Designing an antibody against a lactococcin 972 family bacteriocin

The target is a lactococcin 972 family bacteriocin from Enterococcus faecium, or possibly one domain of it. Its site is mostly strand, with some adjoining loop.

Target: MEICCWRRDFNCGVNGFKVYANYYHARAKHSATAKNGRGGQVRSVQKAGVRAYATCNATLTGNTGWWNVY

Starting antibody Fv: VH: EVQLQESGAELVRPGTSVKMSCKAAGYTFTSYNIGWVKQRPGHGLEWIGDIDPGLGVTNYNEKFKGKATLTADTSSSTAYMQLSSLTSEDSALYYCARDDYLYNIGADYWGQGTLVTVSA VL: DIVMTQSPASLSASVGETVTITCRASENIENFLTWYQQKQGKSPQLLVYNANRLYEGVPSRFSGSGSGTQFSLKINSLQPEDFGSYYCQHIFEYPFTFGTGTKLEIK

Every structure and binding outcome here is computed, not measured. Numbering is sequential along each chain. Antibody residues are marked heavy or light, and the residues they contact are the target's.

The heavy chain meets the target around K18, Y53, T55 and N57, and its CDR-H3 loop reaches R38 to V42. The light chain covers Q41 to V45. Each mutant is made from the baseline, the best design so far, and compared with it.

1. Heavy Y101 rests on V42, while heavy L102 lies against R38 and pairs backbones with G40. Is the heavy Y101F/L102T mutant a stronger binder? Prediction: yes, stronger, and it becomes the baseline. The V42 and G40 contacts survive, both new residues hydrogen bond through their backbones to N36, and heavy F101 also bonds to N57. Trimming these side chains may let the loop settle closer, though neither replacement can take the credit alone.

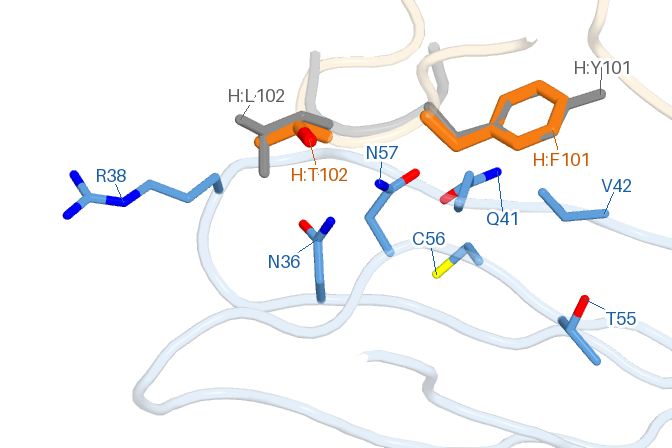
Heavy Y101F/L102T near target N36, R38, V42 and N57, with old side chains gray, new ones orange and target residues blue. Here and below, any dashes link polar atoms that lie close in one sampled model; the description keeps to bonds found in a majority of the models.

2. Heavy T102 bonds to N36 and G40. Light Y94 packs against V42 and S44 and pairs backbones with R43. How does heavy T102D/light Y94Q affect recognition of the target? Prediction: recognition suffers badly. No reliable complex emerges, so any explanation is tentative. Glutamine may be a poor substitute for an aromatic ring lying across a strand.

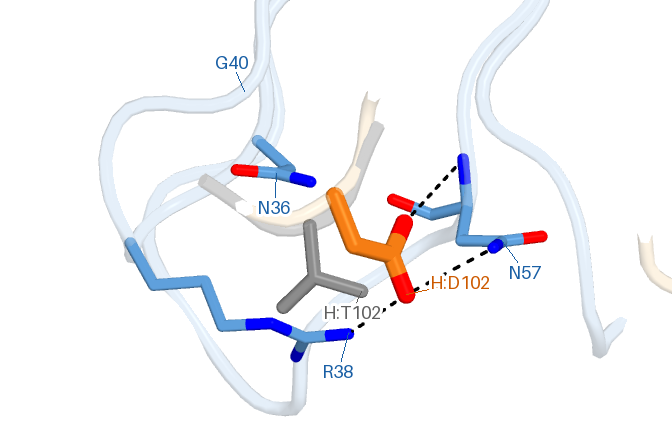
Heavy T102D beside target N36, R38, G40 and N57.

3. Near heavy T102 and its bonds to N36 and G40, heavy N104 touches G40 and Q41 and bonds to the Q41 backbone. Could heavy T102N/N104D cost the binder some grip? Prediction: yes, the grip loosens greatly, and the antibody's placement is uncertain. Aspartate lacks asparagine's hydrogen-bond donor, which could matter when facing backbone carbonyls.

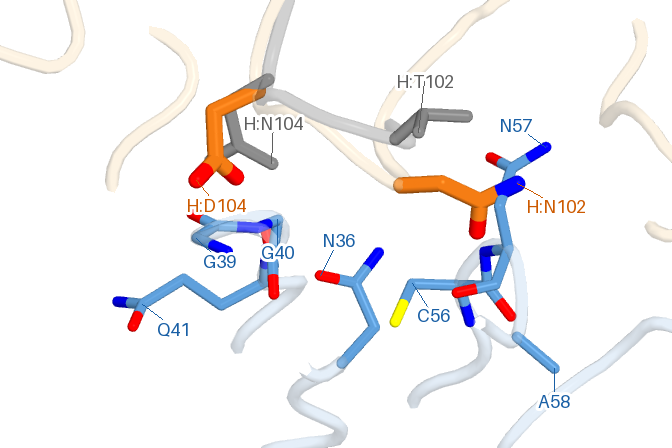
Heavy T102N/N104D overlaid on the earlier design's pose, near target N36, G39, G40 and Q41.

4. Heavy S31 touches F17 and bonds through its backbone to N57, while heavy Y32 only grazes K18 and N57. Does heavy S31A/Y32F bind more strongly? Prediction: yes, and both replacements are carried forward. Their contacts are unchanged, although heavy N104 regains a bond to the G39 backbone that the first mutant lost. Shedding hydroxyls may suit the surroundings of the nonpolar F17, but the contacts explain little.

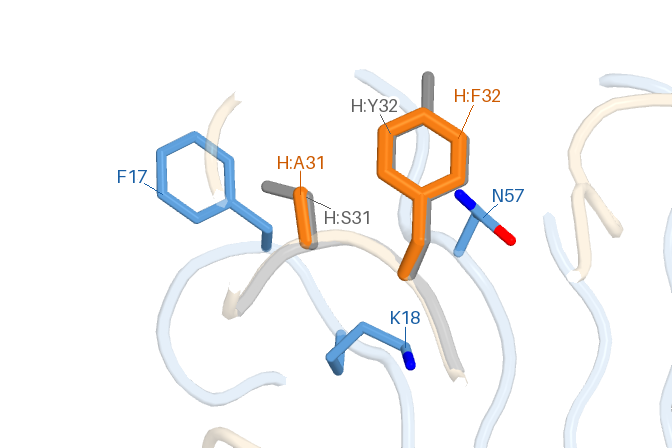
Heavy S31A/Y32F beside target F17, K18 and N57.

5. Heavy T28 lies against F17, and heavy N59 bonds to the Y53 backbone. What does heavy T28L/N59Y do to recognition? Prediction: it suffers severely. Leucine still meets F17, but tyrosine trades the Y53 bond for contacts with A54 and T55. Heavy N33 loses its bond to K18, and heavy L55 leaves Y20. The bulkier residues may shift the heavy chain out of position.

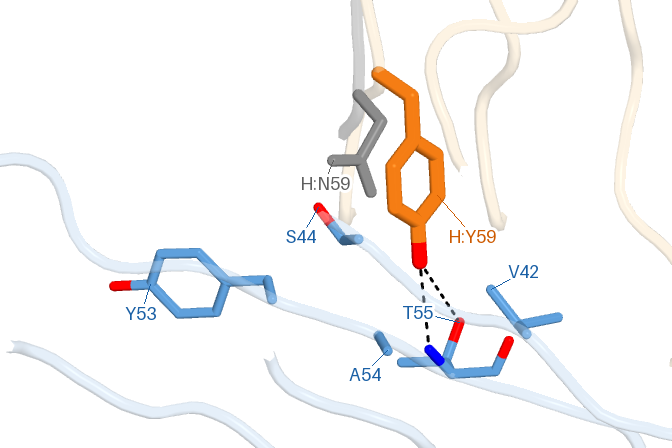
Heavy N59Y near target Y53, A54 and T55.

6. Heavy F101 covers V42 and bonds through its backbone to N36 and N57. Heavy Y103 packs against R38 and hydrogen bonds to it. Could heavy F101M/Y103A weaken the hold? Prediction: no, it tightens, and this mutant becomes the baseline. Methionine keeps V42 and N57, while alanine hardly reaches the target. Heavy T102 now lies against R38, and heavy N33 gains a bond to the T55 backbone. Less bulk perhaps lets the neighbours fit better.

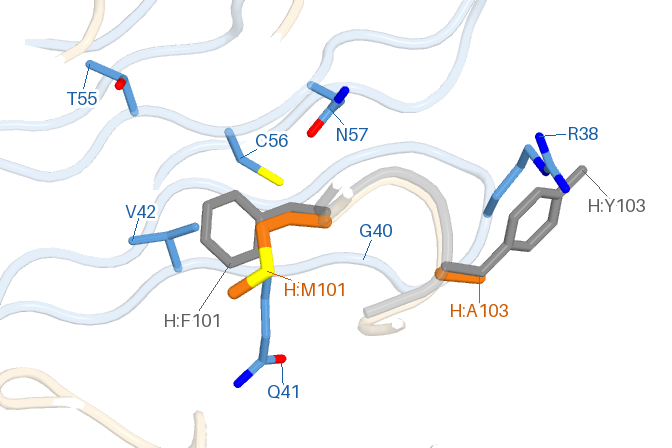
Heavy F101M/Y103A near target R38, G40, V42 and N57.

7. Heavy D52 forms a salt bridge with K18 and a hydrogen bond with T55, and light Y94 lies along V42 to S44. Is heavy D52G/light Y94Q a stronger binder? Prediction: no, far weaker, with no dependable binding arrangement. Glycine cannot pair with lysine and glutamine has no ring, so both chains plausibly lose a foothold.

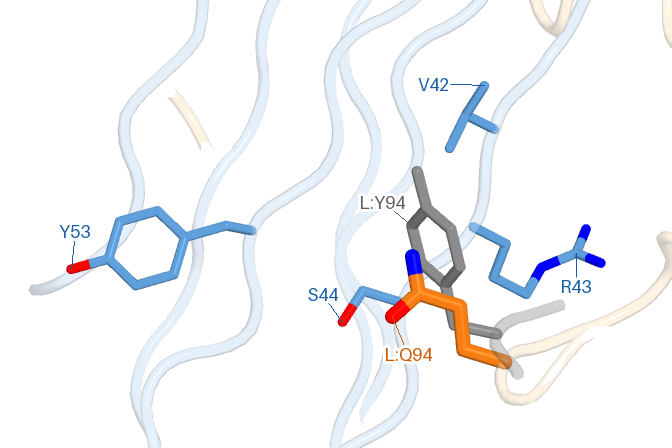
Light Y94Q overlaid on the earlier design's pose, by target V42, R43, S44 and Y53.

8. Heavy N59 bonds to the Y53 backbone. Heavy T102 contacts N36, R38 and G40, and its side chain now bonds to N57. How is recognition affected by heavy N59R/T102V? Prediction: it suffers greatly. Arginine keeps the Y53 bond, and valine preserves the backbone bonds but has no hydroxyl to offer N57. Heavy N33 and V57 also lose contacts with T55. The missing hydroxyl or arginine's bulk could be responsible.

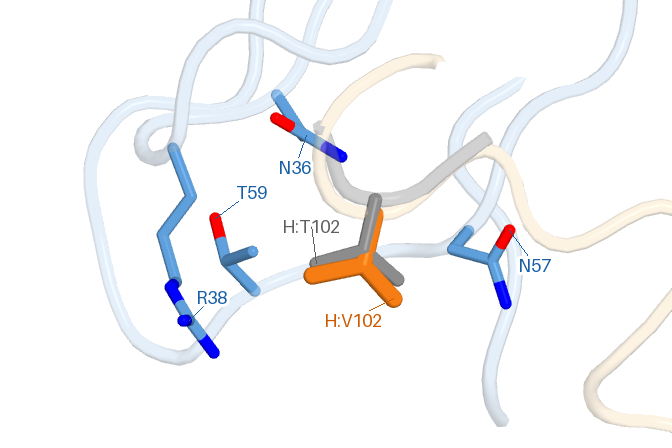
Heavy T102V among target N36, R38, N57 and T59.

9. Heavy F32 skims K18 and N57, while heavy L55 nestles against N15, Y20 and T55. Might heavy F32Y/L55K loosen the grip? Prediction: yes, considerably. The restored tyrosine packs against N57, but lysine scarcely reaches N15 and Y20, and heavy V57 slips off T55. This patch probably prefers a hydrophobic side chain to a positive charge so near K18.

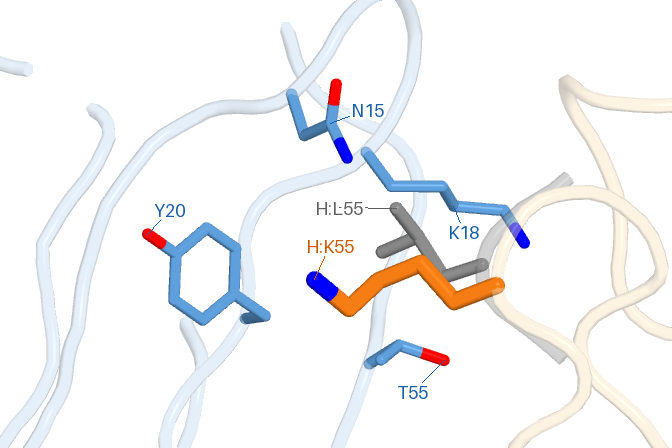
Heavy L55K near target N15, K18, Y20 and T55.

10. Heavy N33 bonds to K18 and the T55 backbone, and light F32 rests on Q41. Does heavy N33L/light F32Y make a stronger binder? Prediction: no, a much weaker one. Tyrosine adds a hydrogen bond to Q41, but leucine makes only glancing contact with K18 and T55. Losing asparagine's polar bonds likely outweighs the gain.

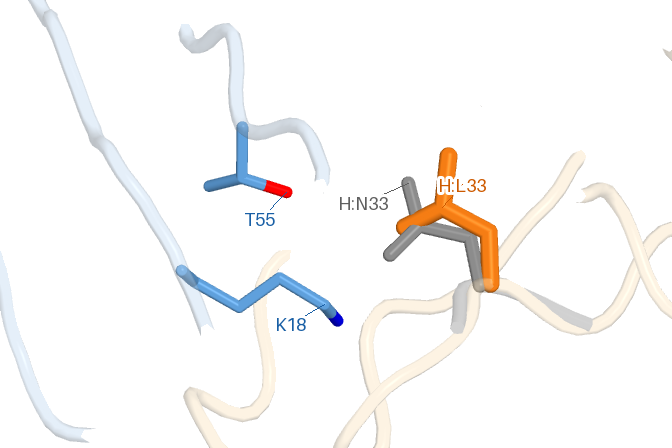
Heavy N33L beside target K18 and T55.

11. Heavy A103 only brushes R38 and G40, whereas light Y94 sits on V42 and S44. What becomes of recognition with heavy A103R/light Y94L? Prediction: it falls sharply, leaving no trustworthy model of the complex. Arginine could be repelled by R38, and leucine may not reproduce tyrosine's flat surface.

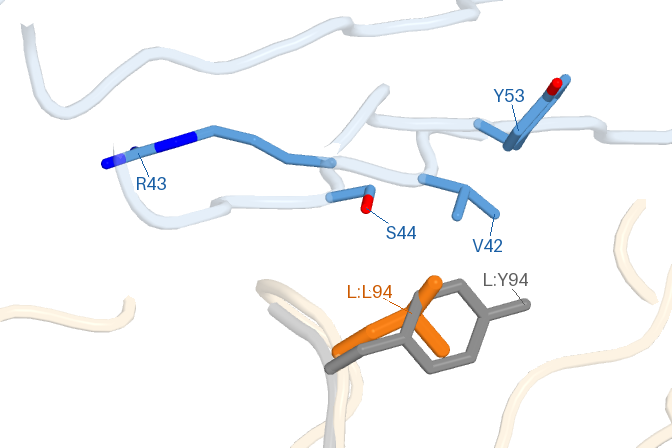
Light Y94L near target V42, R43, S44 and Y53.

12. Heavy M101 contacts V42 and N57, and heavy T102 contacts N36, R38, G40 and N57. Could heavy M101H/T102D cost some grip? Prediction: yes, a great deal. Aspartate gains a salt bridge with R38 and histidine still touches V42, yet neither bonds to N57, and heavy T28 leaves F17. The new charge pair apparently cannot make up for these losses.

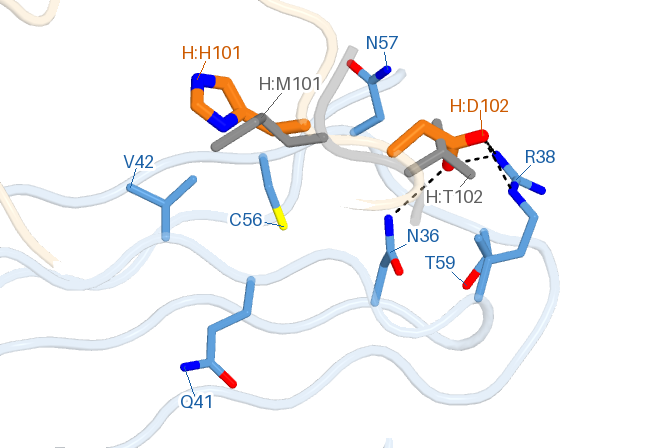
Heavy M101H/T102D among target N36, R38, V42 and N57.

13. Heavy D52 pairs with K18 and bonds to T55, while light F92 packs against R43 and bonds to it through its backbone. Is heavy D52Q/light F92R a stronger binder? Prediction: no, it is far weaker. Glutamine touches K18 and T55 without the salt bridge or hydrogen bond, and arginine brings a positive charge close to R43. Lost attraction and added repulsion probably both contribute.

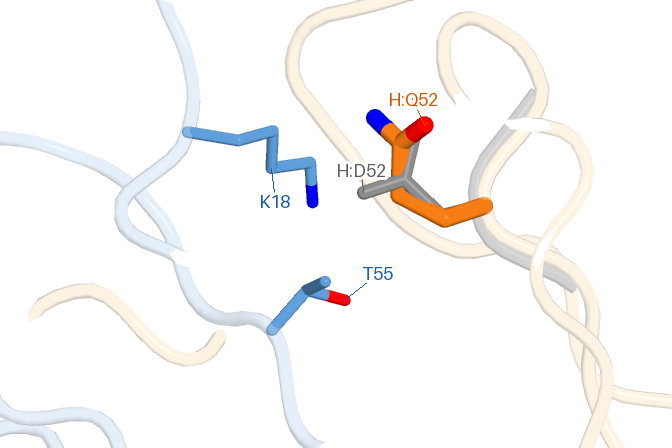
Heavy D52Q beside target K18 and T55.

14. Heavy F32 lightly touches K18 and N57, and light E93 lies against R43 and V45. How does recognition respond to heavy F32D/light E93K? Prediction: it suffers heavily, and no convincing complex forms. Lysine beside R43 may be repelled, while losing the ring at heavy 32 could unsettle CDR-H1.

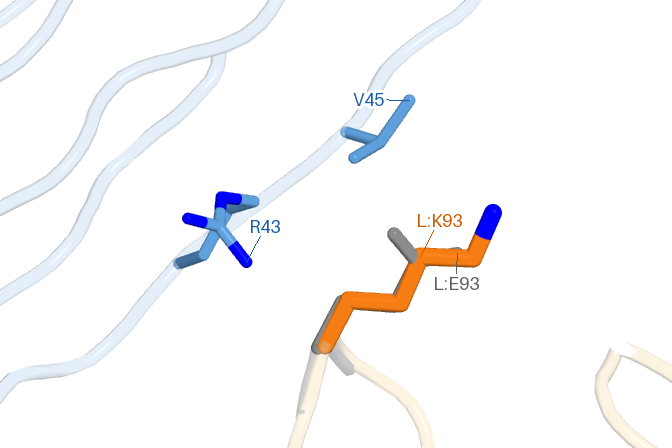
Light E93K overlaid on the earlier design's pose, beside target R43 and V45.

15. Heavy A31 contacts F17 and N57, and heavy N33 bonds to K18 and the T55 backbone. Does heavy A31Q/N33D put the grip at risk? Prediction: yes, it loosens greatly. Glutamine keeps alanine's contacts, and aspartate forms a salt bridge with K18 but loses the T55 bond. An amide that can both donate and accept hydrogen bonds may serve better here than another charge.

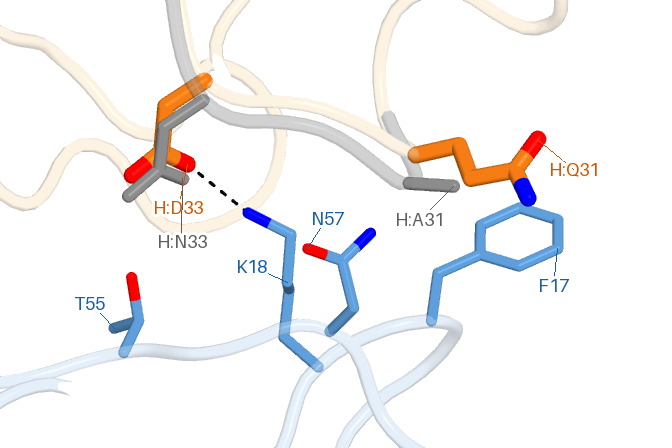
Heavy A31Q/N33D near target F17, K18, T55 and N57.

16. Heavy F32 sits just within reach of K18 and N57, while heavy L55 covers N15, Y20 and T55. Is heavy F32L/L55G a stronger binder? Prediction: no, much weaker, and its position on the target is unresolved. Glycine presumably leaves leucine's patch uncovered, though the ring lost from heavy 32 may also count.

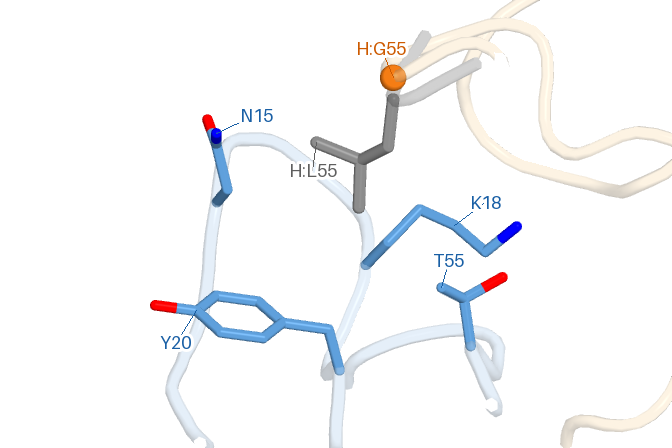
Heavy L55G overlaid on the earlier design's pose, near target N15, K18, Y20 and T55.

The best design is mutant 6, which carries heavy S31A/Y32F/Y101M/L102T/Y103A relative to the start and an unchanged light chain. It is predicted to bind far better than the starting antibody, with a confidently modelled interface.

Final design: VH: EVQLQESGAELVRPGTSVKMSCKAAGYTFTAFNIGWVKQRPGHGLEWIGDIDPGLGVTNYNEKFKGKATLTADTSSSTAYMQLSSLTSEDSALYYCARDDMTANIGADYWGQGTLVTVSA VL: DIVMTQSPASLSASVGETVTITCRASENIENFLTWYQQKQGKSPQLLVYNANRLYEGVPSRFSGSGSGTQFSLKINSLQPEDFGSYYCQHIFEYPFTFGTGTKLEIK

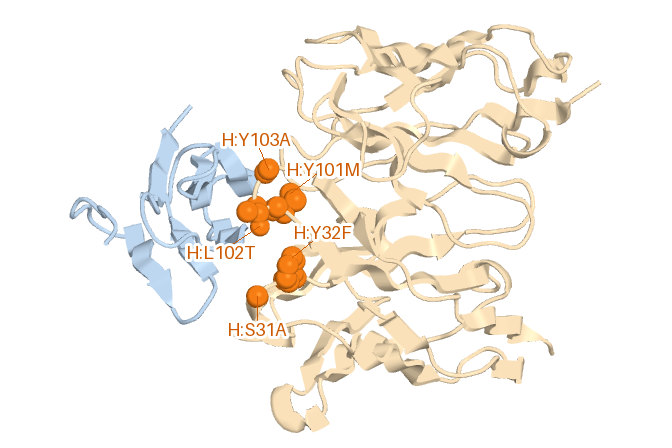
The whole final complex, with the target pale blue, the binder pale orange and side chains that differ from the start as orange spheres.

What does this target want from a binder? Because replacements came in pairs, each preference is an inference. Around K18 and T55, the predictions favor an acid at heavy 52, an amide at heavy 33 and a hydrophobic residue at heavy 55, with a compact asparagine at heavy 59 for the Y53 backbone. Near F17 they favor alanine at heavy 31, followed by phenylalanine.

In CDR-H3 they favor a flexible nonpolar residue at heavy 101 over V42, threonine at heavy 102 for N57, a small residue at heavy 103, and asparagine at heavy 104 for the G39 and Q41 backbone. Along V42 to V45, they favor aromatic rings at light 92 and 94, with glutamate between them.

The predictions argue against positive charges near K18, R38 or R43, against stripping side chains from heavy 52 or 55, and against giving up the hydrogen bonds to T55 or N57 for a new salt bridge.